Researcher: The target is a PIN domain nuclease from Burkholderiales: MSERPLTDGAHRPPIAILDTNALLDWRVFKDPAATPVAEALAAGTLRWLASAAMETEWHHVWPRSAFARWQPDPALTTTVFDHAERVAEPPRGPLRCKDPDDQVFIDLALHVGATWLFTKDAALLKLAGRARRLTGLRVLSLQDWVARHGASLRPLDAPPTPLSPDRPPCTTPLPA

The starting minibinder is: MRDLYETLERLMDSDDLTKGDAWFLYKRLRKYEDGRLKRPSDLTPSERARFNALVERYRRARQ

Modeller: All structures here are computed, and every effect on binding is inferred from them rather than measured.

Researcher: Take D15N+L17E+A22I. The binder's loop residues D15 and L17 make backbone hydrogen bonds to target R69, while A22, in helix 2, sits against target A66, F67 and W70. Would this mutant be expected to raise or lower binding?

Modeller: Lower it, most likely, and by a lot. No reliable bound arrangement emerges. Isoleucine may crowd the space alanine fills, but the loop substitutions could equally be responsible. The starting design remains the incumbent.

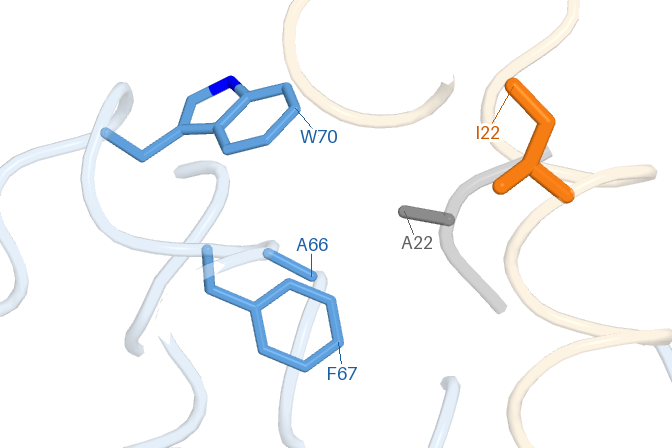
A22I beside target A66, F67 and W70, with the old side chain gray, the new one orange and target residues blue. In every panel, a dashed line is a polar contact in that particular model; the discussion ignores those that don't recur across predictions.

Researcher: Binder W23, in helix 2, lies against target T20, N21, L24 and D121, and hydrogen-bonds to D121. Would W23I bind better or worse than the incumbent?

Modeller: Far worse, by prediction, with no convincing placement on the target. Isoleucine has neither the broad ring nor the hydrogen-bond donor of tryptophan, so hydrophobicity alone seems insufficient here.

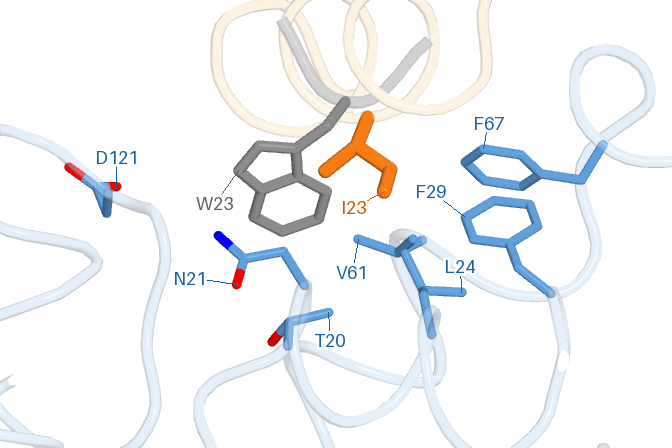
W23I with target T20, N21, L24 and D121.

Researcher: Binder M12, in helix 1, touches target A66, D15 bonds to target R69, and A22 meets target A66, F67 and W70. What does M12F+D15E+A22D do to the interaction?

Modeller: It is predicted to loosen it severely, leaving the binding mode uncertain. Burying a carboxylate against aromatic rings is probably costly, although A22D cannot be separated from its companions.

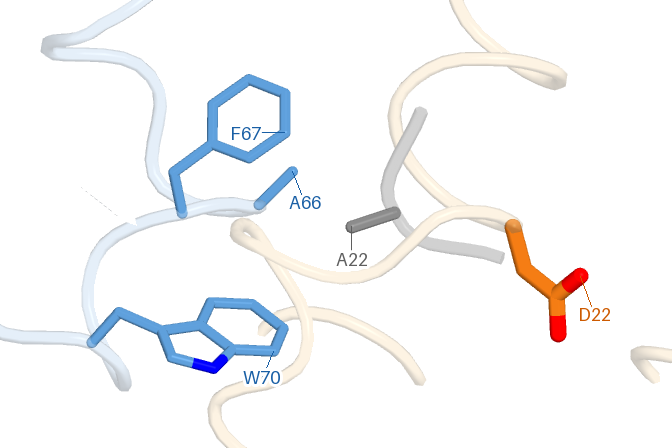
A22D with target A66, F67 and W70, the mutant overlaid on the incumbent's pose.

Researcher: Binder R30, in helix 2, rests against target E57 and D101 and forms salt bridges with both. With R30N, is binding predicted to drop?

Modeller: Yes, steeply, and the complex no longer takes a dependable shape. Asparagine is short and neutral, so the loss may reflect reach, charge or both.

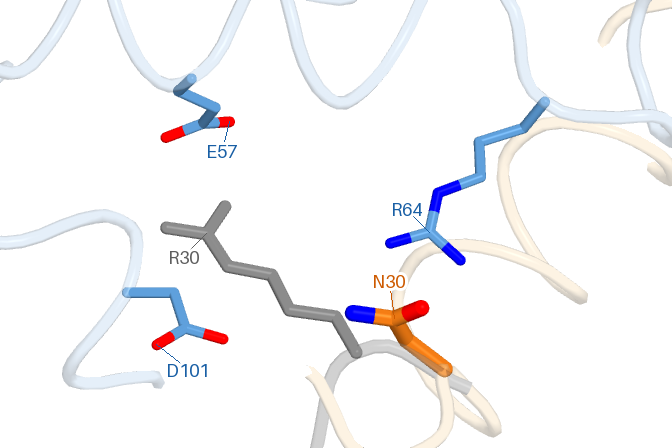
R30N with target E57, R64 and D101.

Researcher: Consider A22E+L29K+E33K, all in helix 2. Binder A22 contacts target A66, F67 and W70, L29 grazes target R64, and E33 forms a salt bridge with that arginine. How would you describe the impact?

Modeller: Strongly negative, most likely. E22 pairs with target R69 and hydrogen-bonds to W70, but gives up A66 and F67. Neither lysine finds a lasting partner, and binder R30 stops resting against target D101. The new polar contacts apparently cannot repay these losses, and positive charges near target R64 may add repulsion.

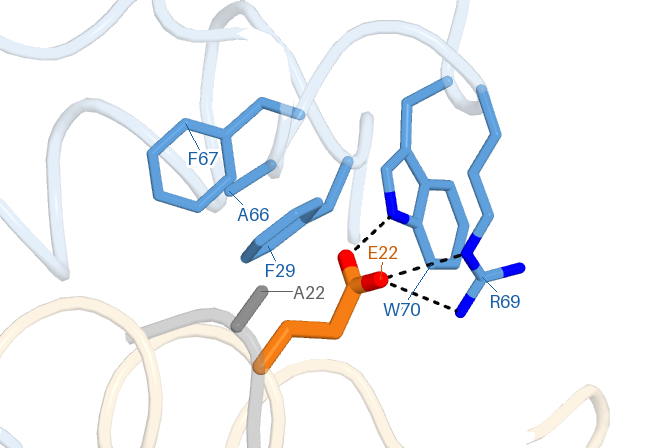
A22E with target A66, F67, R69 and W70.

Researcher: Return to binder W23, which covers target T20, N21 and L24 and bonds to D121. Would W23H be expected to raise or lower binding?

Modeller: Lower it sharply, in all likelihood, with no trustworthy pose. Histidine is aromatic and can donate a hydrogen bond, but its small ring probably cannot span this site.

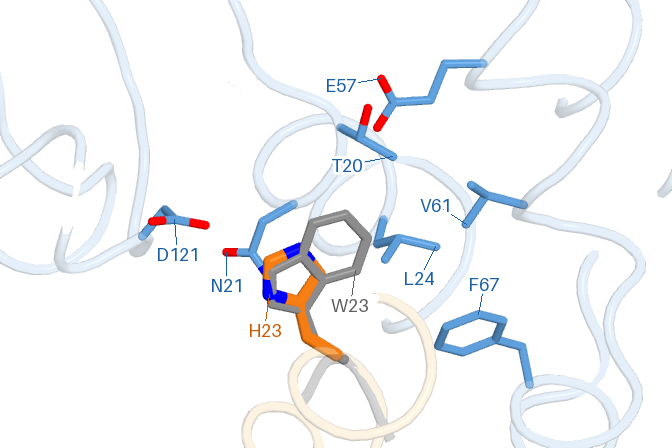
W23H with target T20, N21, L24 and D121.

Researcher: E33F replaces, on its own, the binder glutamate paired with target R64. Better or worse than the incumbent?

Modeller: Worse, in the prediction. F33 makes no persistent contact, and although binder W23 picks up target V61, that does not compensate. The likeliest cause is the missing salt bridge.

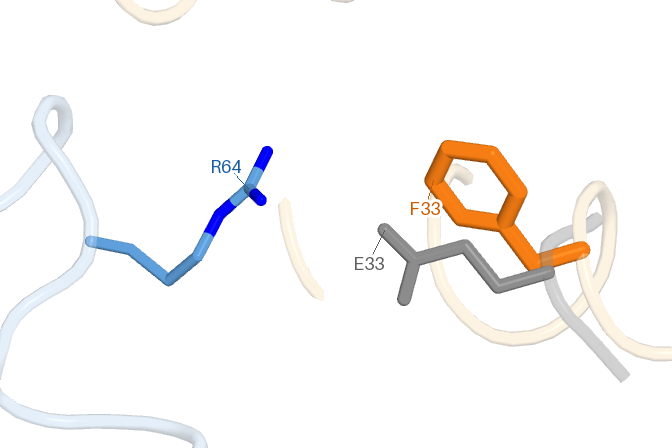
E33F with target R64.

Researcher: Binder T18, in the loop, brushes target W70. K27, in helix 2, pairs with target D99, D102 and D121, and R30 with target E57 and D101. What does T18D+K27R+R30Y do?

Modeller: It greatly loosens the modelled interaction, and no clear docking survives. Losing R30 could be enough, given R30N, so this says little about whether arginine can stand in for K27.

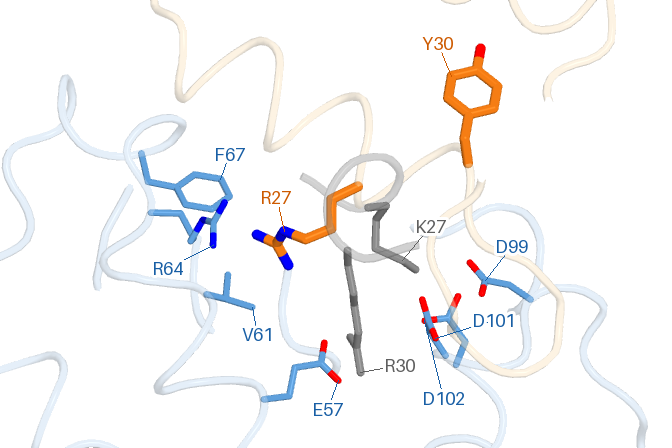
K27R and R30Y with target E57, D99, D101 and D102, the mutant overlaid on the incumbent's pose.

Researcher: Suppose W23Y replaces the binder tryptophan that meets target T20, N21, L24 and D121. Is binding predicted to drop?

Modeller: Yes, though less than with isoleucine or histidine. Y23 keeps N21, L24 and the hydrogen bond to D121, but loses T20. Binder D34 also ceases to sit near the like-charged target D101. The series suggests that this site rewards a large ring bearing a donor, with tryptophan covering it most fully.

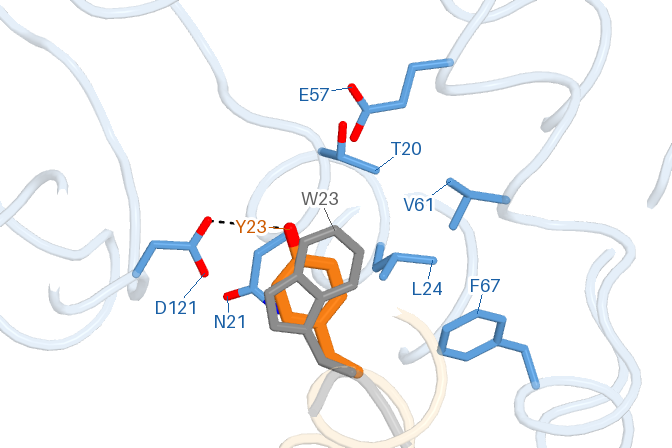
W23Y with target T20, N21, L24 and D121.

Researcher: Binder D15 bonds through its backbone to target R69, R30 pairs with target E57 and D101, and R36, in the loop after helix 2, also pairs with D101. What is the impact of D15F+R30Y+R36G?

Modeller: Very negative, most likely, and the binder's position becomes uncertain. Removing two arginines that face an acidic surface is a plausible cause, though D15F may contribute.

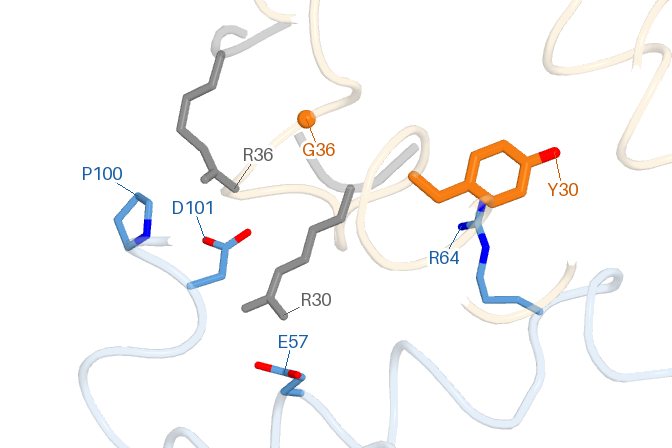
R30Y and R36G with target E57, P100 and D101.

Researcher: In helix 2, binder Y26 lies against target V61, R64 and F67, and D34 sits near the like-charged target D101. N52, in helix 3, has no regular partner. Would Y26D+D34K+N52D be expected to raise or lower binding?

Modeller: Raise it, most likely, and this mutant becomes the incumbent. D26 forms a salt bridge with target R64 and touches A66 and F67. K34 pairs with target D101, as does binder K31, while binder R30 leaves D101 and gains target V61. D52 stays out of contact. Better charge matching probably explains the gain, though no single substitution can be credited. The shift also suggests that R30 offers more than its salt bridges.

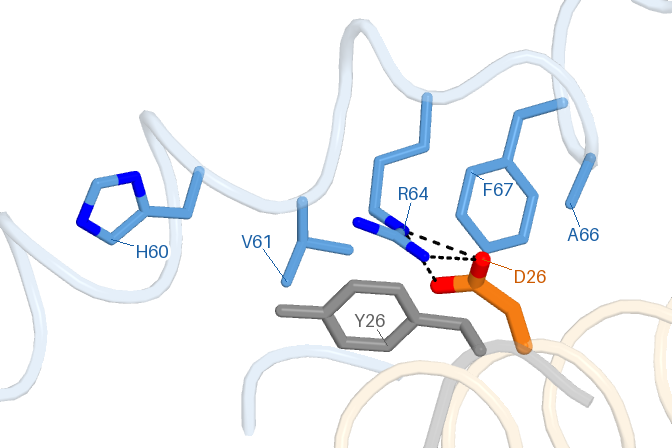
Y26D with target V61, R64, A66 and F67.

Researcher: Binder A22 now touches target F67 and W70, D26 meets target R64, A66 and F67, and E33 pairs with R64. Would A22L+D26E+E33Q bind better or worse than this incumbent?

Modeller: Worse, as predicted, so it is not kept. L22 retains both aromatic neighbours. E26 keeps the salt bridge but trades target A66 and F67 for V61, Q33 offers R64 only a hydrogen bond, and binder R30 gains contact with target E57. Weaker charge pairing at 33 would fit the E33F result, but the larger side chains at 22 and 26 may also matter.

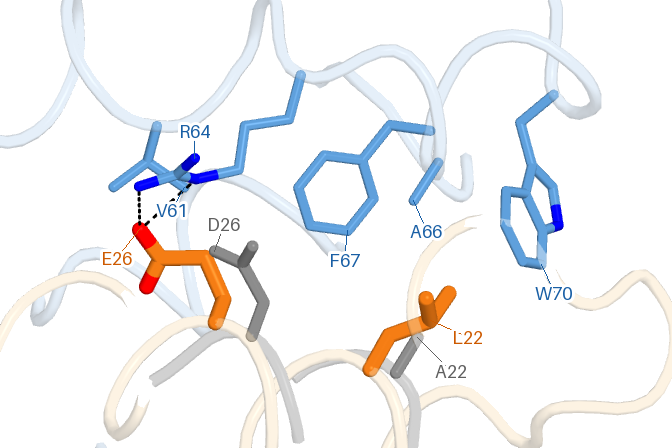
D26E and A22L with target V61, R64, A66, F67 and W70.

Researcher: Binder K19, at the start of helix 2, rests on target F29 and W70 and forms a salt bridge with target D31. What does K19P do to the interaction?

Modeller: It tightens it, according to the prediction, and is carried into the incumbent. P19 keeps both aromatic contacts without the salt bridge. Proline often suits the first turn of a helix, so it may steady the backbone while presenting a compact nonpolar face to those rings.

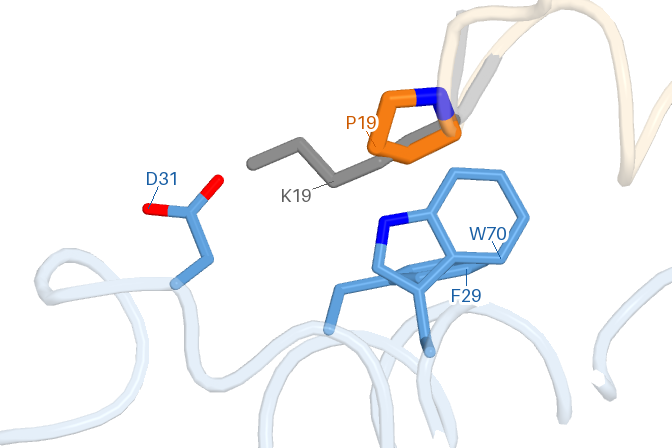
K19P with target F29, D31 and W70.

Researcher: Binder L8, in helix 1, makes no sustained contact with the target. With L8I, is binding predicted to drop?

Modeller: No, it is predicted to stay about level. I8 is likewise out of contact, as suits a conservative swap away from the interface. The incumbent keeps L8.

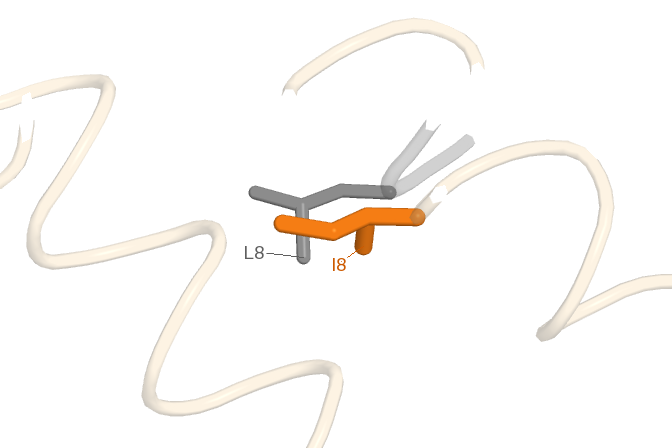
L8I, with no target residue near enough to draw.

Researcher: Binder M12 touches target A66 and now makes a backbone hydrogen bond to target R69. Binder R2, near the N-terminus, and R57, in helix 3, have no stable partners on the target. What is the impact of R2E+M12I+R57A?

Modeller: Positive, most likely, and all three substitutions join the incumbent. I12 preserves methionine's contacts, while E2 and A57 make none, so the contacts do not explain the improvement.

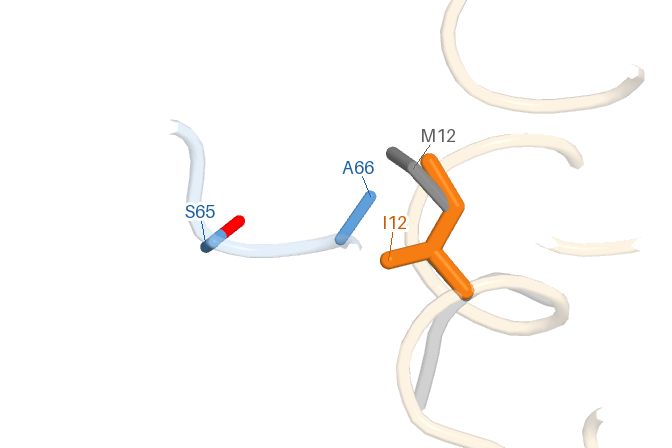
M12I with target S65 and A66.

Researcher: Binder S14, in the loop, makes a backbone hydrogen bond to target R69. P19 rests on target F29 and W70, and D26 pairs with target R64 while touching A66 and F67. Would S14T+P19E+D26Y be expected to raise or lower binding?

Modeller: Lower it, most likely. E19 keeps the aromatic contacts, and Y26 adds target V61 but forfeits the salt bridge. The hold on target R69 thins: T14 only skims it, binder I12 and D15 lose their backbone bonds, and L17 swaps packing for one. Binder W23 gains target F67, and R36 gains target D99. Undoing the proline and the aspartate may both cost something, but their shares are unresolved.

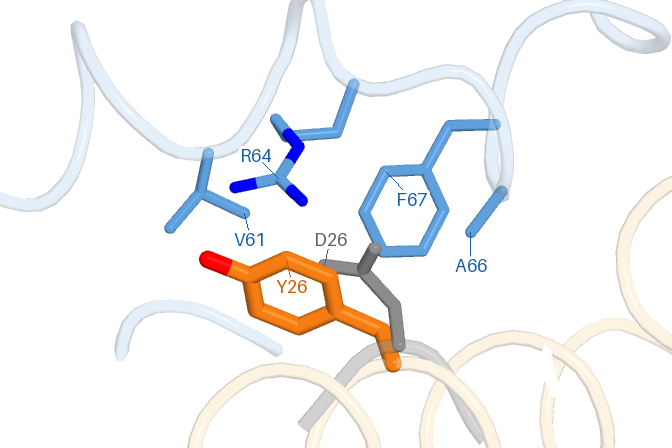
D26Y with target V61, R64, A66 and F67.

Researcher: Which design comes out best overall?

Modeller: The one carrying R2E+M12I+K19P+Y26D+D34K+N52D+R57A, predicted to bind far better than the start, with a confidently modelled interface: MEDLYETLERLIDSDDLTPGDAWFLDKRLRKYEKGRLKRPSDLTPSERARFDALVEAYRRARQ

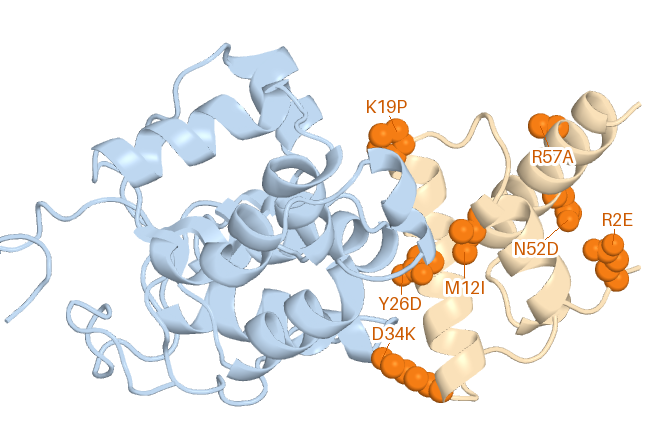
The final complex, with the target pale blue, the binder pale orange and side chains that differ from the start as orange spheres.

Researcher: What does this target want from a binder?

Modeller: The predictions favor an interface carried by helix 2. Binder W23 covers target T20, N21 and L24 and bonds to D121, and every smaller replacement tried falls short. Proline at 19 suits target F29 and W70. Alanine at 22 fits against target F67 and W70, though its alternatives appear only in combinations.

They also favor matched charges. Binder K27, K31, K34 and R36 face the target's acidic cluster of D99, D101, D102 and D121, while binder D26 and E33 pair with target R64. Arginine stays at 30, where it ends up against target V61 and R64, perhaps valued for its length. Before helix 2, binder I12, S14 and D15 hold target R69 through backbone bonds, with L17 alongside.

The changes to avoid, on these predictions, are shrinking W23, replacing R30 and removing the negative charge at 33. More tentatively, avoid bulk or charge at 22, and acidic side chains beside target D101.